Student: The target is a DUF4314 domain-containing protein from Eubacteriales: MNANQWNYRVQYARDHYPPGTRVRLLNMPDDPQPIPPGTTGTVLAVDDAGQLLMNWDNGRALSLLPGTDSFEVISRPKAKDVQRHKGEAR

The starting binder is an antibody Fv: VH: EVQLVESGGGLVQPGRSLRLSCTASGFTLKNKLMDWVRQAPGKGLEWVAEILSLDGEVHTEYAESVKGRFTISRDDSKSIVYLQMNSLRTEDTALYYCTRSSATRGEAIPVQYMSVWGKGTTVTVSS VL: DIQMTQSPSSVSASVGDRVTITCRASQSISSFLNWYQQKPGKAPKLLIYKASSLRSGVPSRFSGSGSGTDFTLTISSLQPEDFASYFCQQVFSFPFTFGGGTKVEME

The two are predicted to dock like this:
Amino acid sequence: MNANQWNYRVQYARDHYPPGTRVRLLNMPDDPQPIPPGTTGTVLAVDDAGQLLMNWDNGRALSLLPGTDSFEVISRPKAKDVQRHKGEAR
Amino acid sequence: EVQLVESGGGLVQPGRSLRLSCTASGFTLKNKLMDWVRQAPGKGLEWVAEILSLDGEVHTEYAESVKGRFTISRDDSKSIVYLQMNSLRTEDTALYYCTRSSATRGEAIPVQYMSVWGKGTTVTVSS
Amino acid sequence: DIQMTQSPSSVSASVGDRVTITCRASQSISSFLNWYQQKPGKAPKLLIYKASSLRSGVPSRFSGSGSGTDFTLTISSLQPEDFASYFCQQVFSFPFTFGGGTKVEME
């Protein structure tokens, strides 16, 4: 594991892109079949590598890579919903 | 077309400062991993610094040889990455490259690689 | 820091030759290794990432292999445009260290 680099990225992604976060893709370089720019989707989870597991509105599930892909956050889940998920994870 | 263009290099005396700029075009800089890599004359490559900005939160990493003296920063609205170099030493003499990284997708641990490089800007630190 | 020992430092070869370049890491880096080509006066160019994955547009005469500590870049039949310096880079942990380079030059 690339502990120094990836621990920060995983922690950051989990803190800022919890399940339910809505995003718009701006650019996905170096992928042979990228999600088209402008597509919106919902974060389902952040995996142990800091990848955003996605439910794209066009039906695709290709992961979003913070630090490689360009995207913007449209909305985040309400604080109440986020706290409930954290409690259940215990 | 994707391009990175460095500027701001020059000849300076030890102890002085320079600020390098890296202008990105053909892609959106926001949320991209960006690095500085340097190459002393006739020598190999040395990683210098990395910056990641996610939703305005910034994380930086530095080579030990430059920590405390160099500061990497970015202005995504202007599509520019900066390297502020203070307390310059003769061993900082090099061609400085700006790079954009990508990573492998769908891996248990992504592998980062520097897929785009600028042409570099020369910094010479000499008495 | 992870040290990357690259060998040879230079090799003289002719067009058509098979050229092999090695990198050894001071500790296991799994497959977190990239290879770059640099021609005189030019920026480095990515050839191979994750030890063996060929970047799009790179000729199939280039191949990479290895995992753990020992890695190899092979040019199966050297072409005139392949005379250049080659660098490995580990991306397992900061600082991302490069090998010392291998200059492939015309015999």
């Amino acid at each position: 594991m690339n502990a120094n680099q990836w621990n920060y990225r995983v922690q950051y992604a989990r803190d800022h892109y919890p399940p339910g976060t809505r995003v718009r893709l701006l650019n996905m370089p170096d992928d042979p079949q990228p999600i088209p720019p402008g597509t919106t989707g919902t974060v389902l989870a952040v995996d142990d590598a800091g990848q955003l597991l996605m439910n794209w509105d066009n039906g695709r599930a290709l992961s979003l890579l913070p630090g490689t892909d360009s995207f913007e956050v449209i909305s985040r889940p309400k604080a109440k919903d986020v706290q409930r998920h954290k409690g259940e994870a215990r | 077309e994707v391009q990175l263009v460095e500027s701001g290099g020059g000849l300076v005396q030890p102890g002085r400062s320079l600020r390098l700029s890296c202008t990105a075009s053909g892609f959106t800089l926001k949320n991209k991993l960006m690095d500085w890599v340097r190459q002393a004359p006739g020598k190999g490559l040395e990683w210098v610094a990395e910056i990641l900005s996610l939703d305005g939160e910034v994380h930086t990493e530095y080579a030990e040889s430059v920590k405390g003296r160099f500061t990497i920063s970015r202005d995504d609205s202007k599509s520019i990455v900066y390297l502020q170099m203070n307390s310059l030493r003769t061993e900082d003499t090099a061609l400085y490259y700006c790079t954009r990284s990508s990573a492998t997708r769908g891996e248990a641990i992504p592998v980062q690689y520097m897929s785009v490089w600028g042409k570099g800007t020369t910094v010479t630190v000499s008495s | 820091d992870i040290q990357m020992t690259q060998s040879p430092s230079s090799v003289s070869a002719s067009v058509g030759d098979r050229v092999t370049i090695t990198c050894r890491a001071s500790q296991s880096i799994s497959s977190f290794l990239n290879w770059y080509q640099q021609k005189p006066g030019k920026a480095p160019k990515l050839l191979i990432y994750k030890a063996s994955s060929l970047r799009s547009g790179v000729p199939s005469r280039f191949s990479g292999s290895g995992s753990g500590t020992d890695f190899t870049l092979t040019i199966s039949s050297l072409q005139p445009e392949d005379f250049a310096s080659y660098f490995c880079q580990q991306v397992f942990s900061f600082p991302f260290t490069f090998g010392g380079g291998t200059k492939v030059e015309m015999e």

How does it sit on the target?

Tutor: The heavy chain makes most of the contacts. Numbering each chain sequentially, CDR-H1 follows the target's Gly67 to Phe71, while CDR-H2 meets the helix carrying Tyr8, Arg9 and Tyr12. In CDR-H3, heavy-chain Arg105 reaches target Asp31 and Asp69. Light-chain Phe94 rests against target Gln5. All structures and binding changes here are computed, with none confirmed by measurement.

Student: Is heavy-chain L33R + light-chain F94L a favourable change?

Tutor: It is predicted to be neutral, so the start remains the incumbent, our best design so far. Heavy-chain Leu33 lies against target Arg9. Arginine keeps the backbone hydrogen bond to target Gly67 but puts two positive charges close together. Light-chain Leu94 still touches target Gln5. This round cannot separate the two effects.

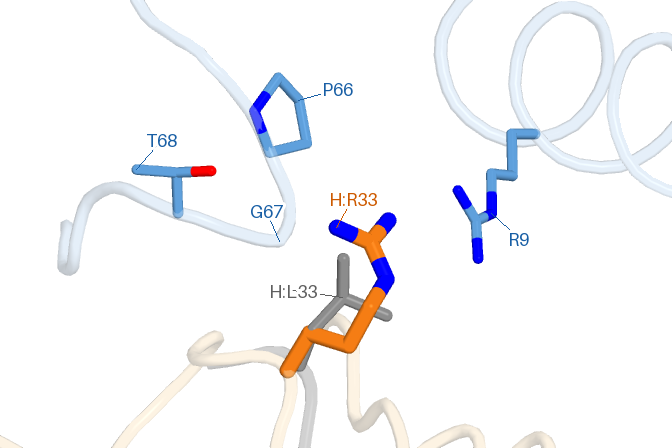
Heavy-chain L33R, with the old side chain gray, the new one orange, and target Arg9, Pro66, Gly67 and Thr68 blue. Here and below, any dashes link polar atoms that lie close in one sampled model; the text goes by what most predictions agree on, which may be fewer bonds.

Student: How does heavy-chain L33E + S115M alter recognition?

Tutor: Predicted recognition improves, making this the incumbent. Glu33 keeps the backbone bond and forms a salt bridge with target Arg9, while Met115 packs against target Asp30, which serine only grazed. Complementary charge is a plausible reason, though either mutation could contribute.

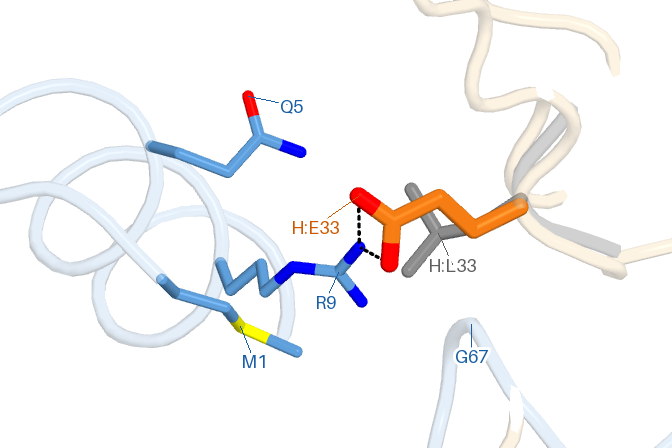
Heavy-chain L33E with target Met1, Gln5, Arg9 and Gly67.

Student: Is heavy-chain R105Y worth pursuing?

Tutor: No, it is predicted to bind far worse. Arg105 forms salt bridges with target Asp31 and Asp69, hydrogen-bonds to the Ser63 backbone, and lies against Met28, Leu62 and Leu65. The variant has no reliable placement, probably because a neutral ring cannot satisfy that acidic site.

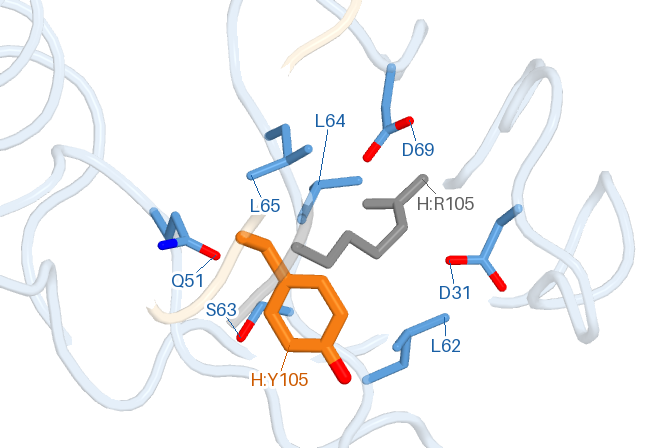
Heavy-chain R105Y with target Asp31, Leu62, Ser63, Leu65 and Asp69.

Student: Does heavy-chain T28N + L54W bind more tightly than the incumbent?

Tutor: No, modelled binding is much weaker. Thr28 touches target Leu26, Asn27 and Ser70, and Leu54 fits against target Tyr12 and Pro66. Tryptophan may be too bulky there, but the variant's pose is uncertain and neither mutation can be blamed alone.

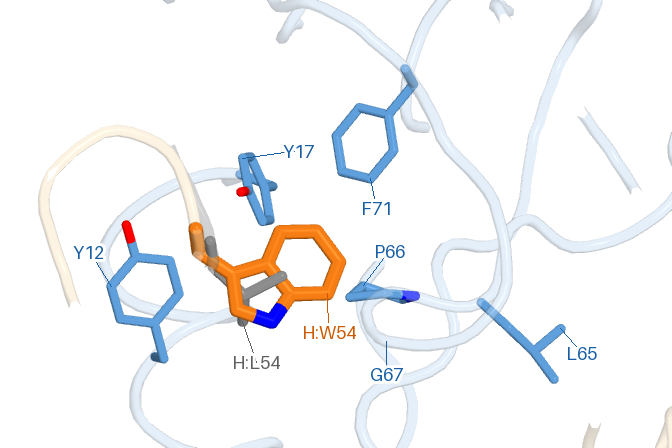
Heavy-chain L54W laid onto the earlier design's pose, with target Tyr12, Tyr17 and Pro66.

Student: Would heavy-chain L29T likely affect the binder's hold?

Tutor: Yes, the hold is expected to loosen. Leu29 only brushes target Ser70, and threonine makes no lasting contact. Elsewhere, heavy-chain Asp55 gains a hydrogen bond to target Tyr17, while heavy-chain Ser102 loses packing against target Asp30. These contacts explain little; perhaps leucine supports the shape of CDR-H1.

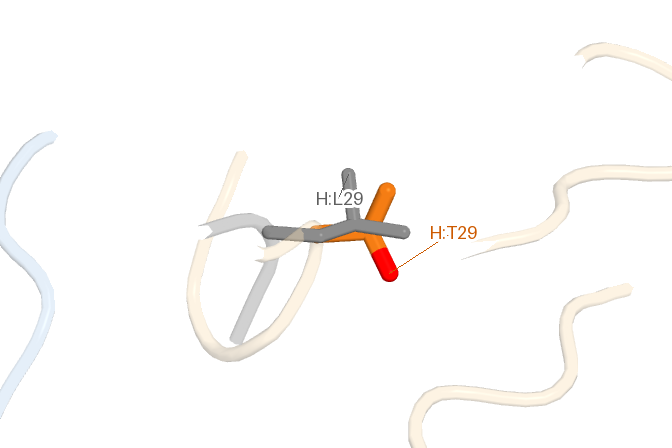
Heavy-chain L29T, with no target residue close enough to draw.

Student: Is heavy-chain R105S + G106V favourable for binding?

Tutor: No, it is predicted to be strongly unfavourable, with no dependable pose. Serine lacks arginine's reach and charge, and valine may distort the loop where the Gly106 backbone bonds to target Gln51. Given R105Y, losing arginine could be enough.

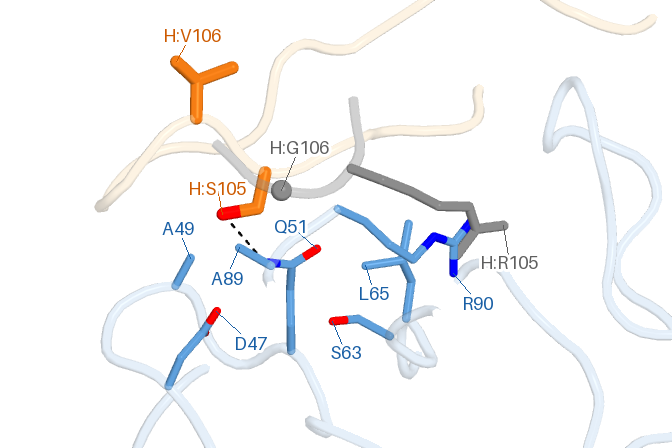
Heavy-chain R105S + G106V with target Ala49, Gln51, Ser63 and Leu65.

Student: What does heavy-chain V58I do to recognition?

Tutor: Computed recognition is essentially unchanged, so the incumbent stays. In CDR-H2, Val58 scarcely reaches target Tyr8, and isoleucine has no stable contact. Neighbouring heavy-chain His59 gains a hydrogen bond to that tyrosine without evident benefit.

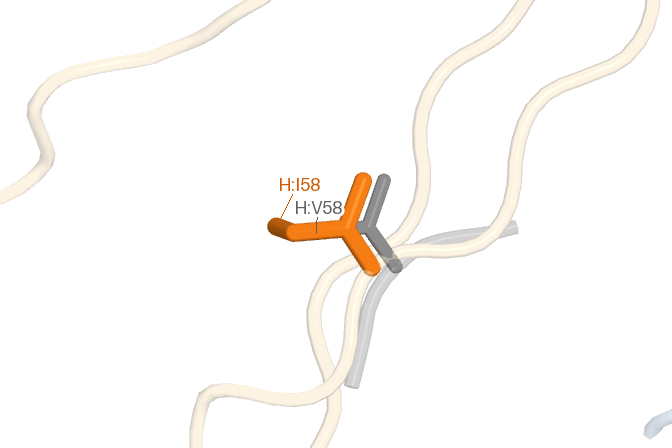
Heavy-chain V58I, with no target residue within drawing range.

Student: Is heavy-chain K30E + light-chain F96Y worth taking forward?

Tutor: No, predicted binding is worse. Heavy-chain Lys30 lies against target Leu26 and Glu72 and bonds through its backbone to Ser70. Glutamate loses these contacts, possibly repelled by Glu72. Light-chain Phe96 only skims target Asn2 and tyrosine finds no steady partner, but its share of the loss is unknown.

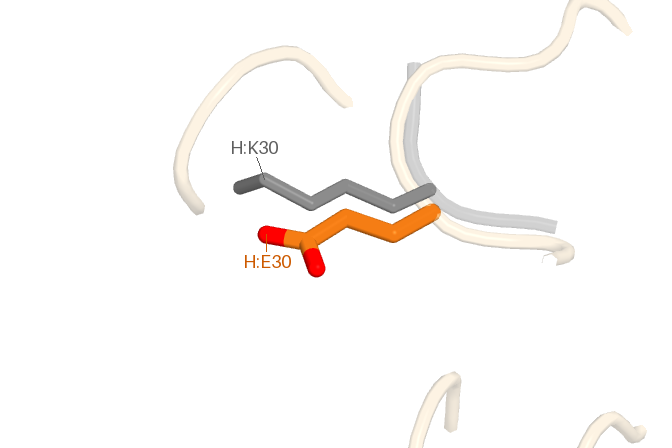
Heavy-chain K30E, with the old binder laid onto the new pose and no target residue near enough to draw.

Student: Does heavy-chain V58I + S102T bind more tightly than the incumbent?

Tutor: No, less tightly in the prediction, and its placement is uncertain. V58I alone is neutral, which points to S102T. Ser102 hydrogen-bonds to and packs against target Asp30, where threonine's extra methyl group may not fit.

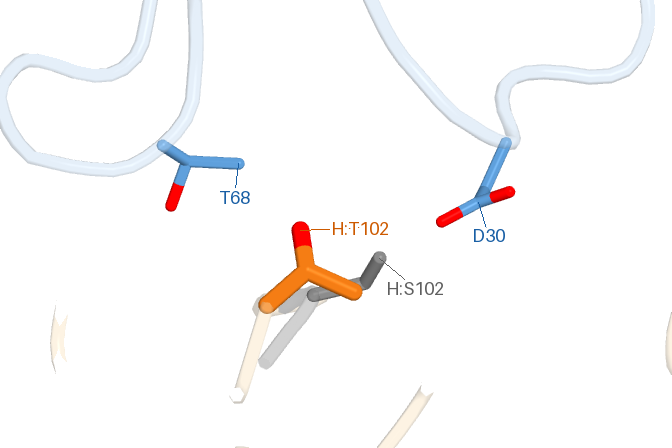
Heavy-chain S102T with target Asp30 and Thr68.

Student: Would heavy-chain N31W change the hold on the target?

Tutor: Yes, it is predicted to compromise it. Asn31 nestles against target Ser70 and Phe71 and hydrogen-bonds to the backbones of Gly67 and Phe71. The variant cannot be placed with confidence; a large indole probably suits this close polar fit poorly.

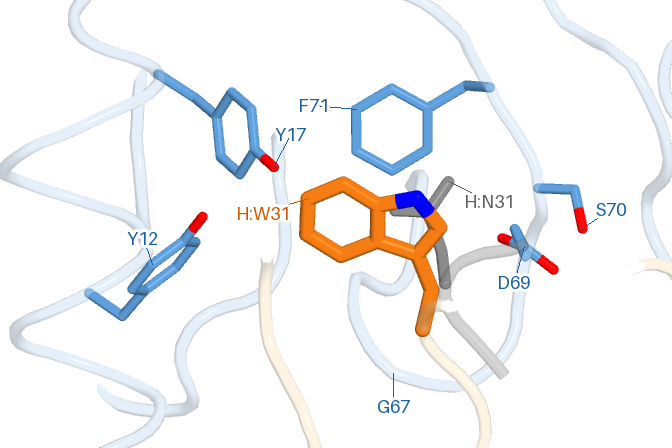
Heavy-chain N31W with target Gly67, Asp69, Ser70 and Phe71.

Student: Is heavy-chain D55F a favourable mutation?

Tutor: No, the computed effect is very unfavourable. Asp55 in CDR-H2 forms a salt bridge with target Arg76, which phenylalanine cannot do. No trustworthy pose emerges, suggesting that the charge pair matters.

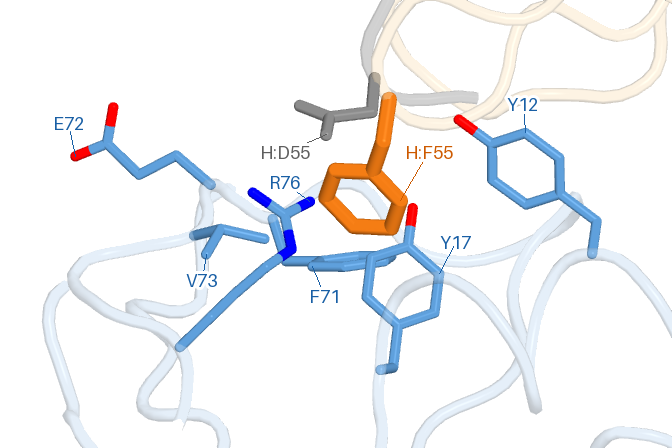
Heavy-chain D55F laid onto the earlier design's pose, with target Tyr12, Tyr17 and Arg76.

Student: How does light-chain F94L alone alter recognition?

Tutor: Modelled recognition improves, and this becomes the incumbent. Both side chains touch target Gln5, so the smaller one may help by letting other loops settle. Heavy-chain Asp55 gains packing and a hydrogen bond with target Tyr17, and heavy-chain Ile109 meets target Met1. Heavy-chain Ser102 and Pro110 lose packing against target Asp30 and Gln51, respectively. In the first round, L33R may mask this benefit.

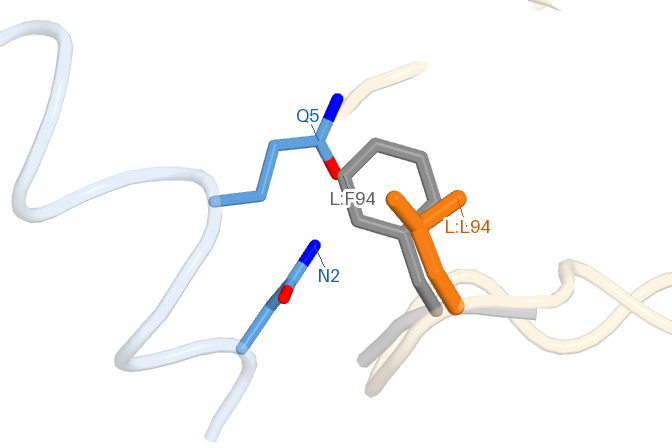
Light-chain F94L with target Asn2 and Gln5.

Student: Is heavy-chain T28P worth pursuing?

Tutor: Yes, it is predicted to bind better and takes over as incumbent. Proline keeps threonine's contacts with target Asn27 and Ser70. Nearby, heavy-chain Lys30 and Asn31 gain packing against target Phe71, and heavy-chain Lys32 bonds to the target's Thr68 backbone. CDR-H1 may simply sit more snugly.

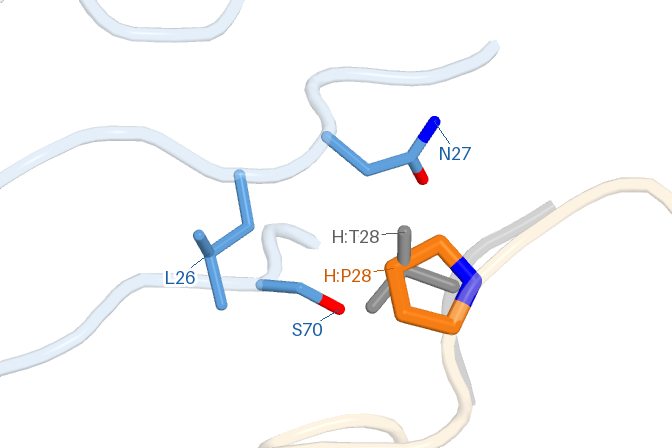
Heavy-chain T28P with target Leu26, Asn27 and Ser70.

Student: Does heavy-chain E50N bind more tightly than this incumbent?

Tutor: No, about as tightly by prediction, so it is not kept. Asparagine retains the hydrogen bond to target Gln5 but loses the packing there, and heavy-chain Lys30 slips off target Phe71. Negative charge seems dispensable at this position.

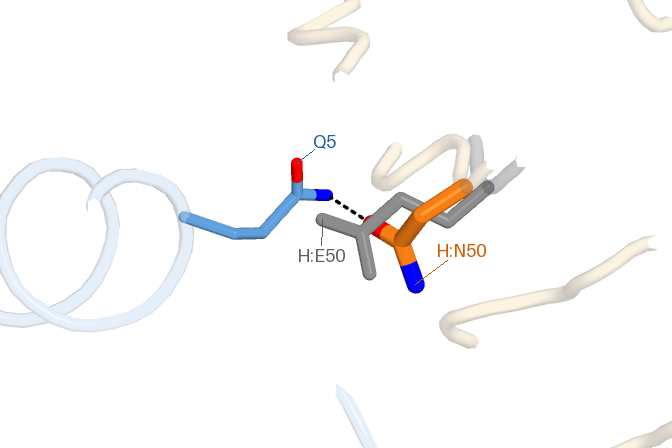
Heavy-chain E50N with target Gln5.

Student: Would heavy-chain P28L + V58F likely affect the hold?

Tutor: Unlikely; the modelled hold is similar, and the incumbent stays. Leu28 adds packing against target Leu26 and a backbone bond to Asn27, while Phe58 makes no lasting contact. Neighbouring packing shifts, and heavy-chain Lys32 and Asp55 lose hydrogen bonds to target Thr68 and Tyr12, respectively. Gains and losses may cancel, and proline's rigidity does not appear essential.

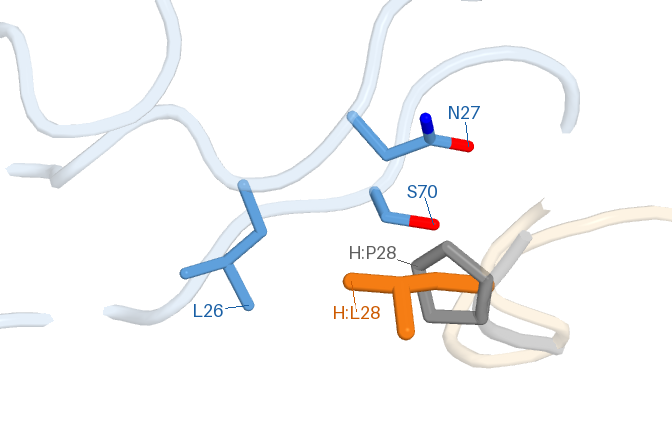
Heavy-chain P28L with target Leu26, Asn27 and Ser70.

Student: Is heavy-chain L54I + S102R a favourable change?

Tutor: No, predicted binding falls sharply, leaving no credible pose. Isoleucine's earlier branch may disturb Leu54's fit against target Tyr12 and Pro66. Arginine may be too large to replace Ser102 beside target Asp30, despite its complementary charge. Either could be responsible.

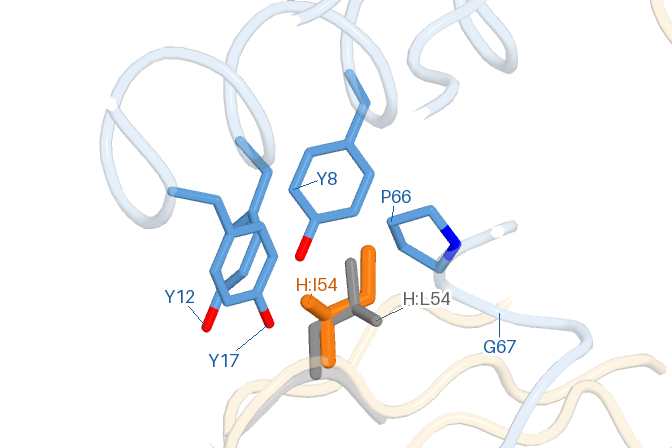
Heavy-chain L54I with target Tyr8, Tyr12, Tyr17 and Pro66.

Student: How does heavy-chain S101Q alter recognition?

Tutor: Predicted recognition is about the same, so the incumbent stands. Ser101 hardly meets target Gly67, and glutamine finds no steady partner. Heavy-chain Lys30 again loses its packing against target Phe71 at little apparent cost.

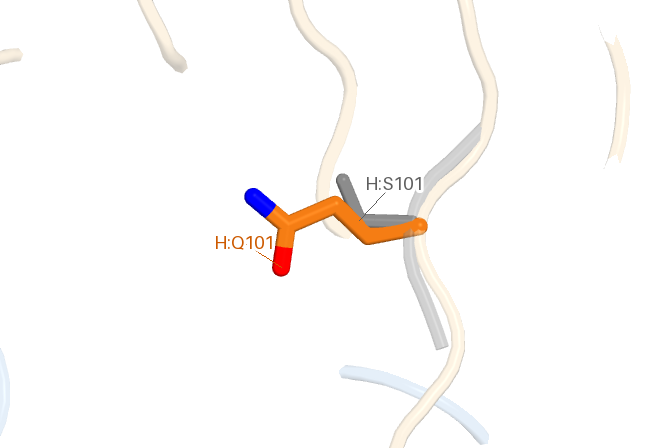
Heavy-chain S101Q, with no target residue close enough to show.

Student: Which design is best overall?

Tutor: The one carrying heavy-chain T28P + L33E + S115M and light-chain F94L. It is predicted to bind far better than the start, with a confidently modelled interface.

Its sequence is: VH: EVQLVESGGGLVQPGRSLRLSCTASGFPLKNKEMDWVRQAPGKGLEWVAEILSLDGEVHTEYAESVKGRFTISRDDSKSIVYLQMNSLRTEDTALYYCTRSSATRGEAIPVQYMMVWGKGTTVTVSS VL: DIQMTQSPSSVSASVGDRVTITCRASQSISSFLNWYQQKPGKAPKLLIYKASSLRSGVPSRFSGSGSGTDFTLTISSLQPEDFASYFCQQVFSLPFTFGGGTKVEME

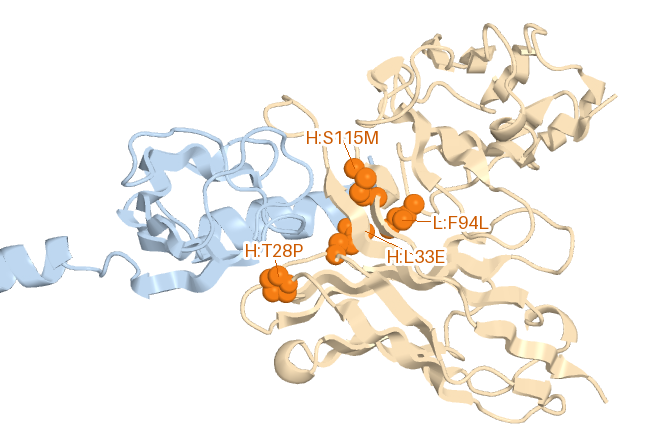
The final complex, with the target pale blue, the binder pale orange and side chains that differ from the start as orange spheres.

Student: What does this target want from a binder?

Tutor: The predictions favour matched charges on the heavy chain: Arg105 for target Asp31 and Asp69, Asp55 for target Arg76, and Glu33 for target Arg9. Single mutations support the first two, whereas Glu33's benefit is seen only together with heavy-chain Met115.

They also favour a close fit from modest side chains. On the heavy chain, that means Pro28 and Asn31 beside target Ser70, Leu29 apparently supporting that loop, and a small Ser102 at target Asp30. Heavy-chain Lys30 and Leu54 are worth keeping, though the evidence comes from paired mutations. At light-chain position 94, leucine is preferred to phenylalanine against target Gln5.

The changes tried at heavy-chain positions 50, 58 and 101 offer little. Above all, the predictions argue against trading the charged or polar anchors at heavy-chain positions 31, 55 and 105 for aromatic bulk, or enlarging heavy-chain Ser102.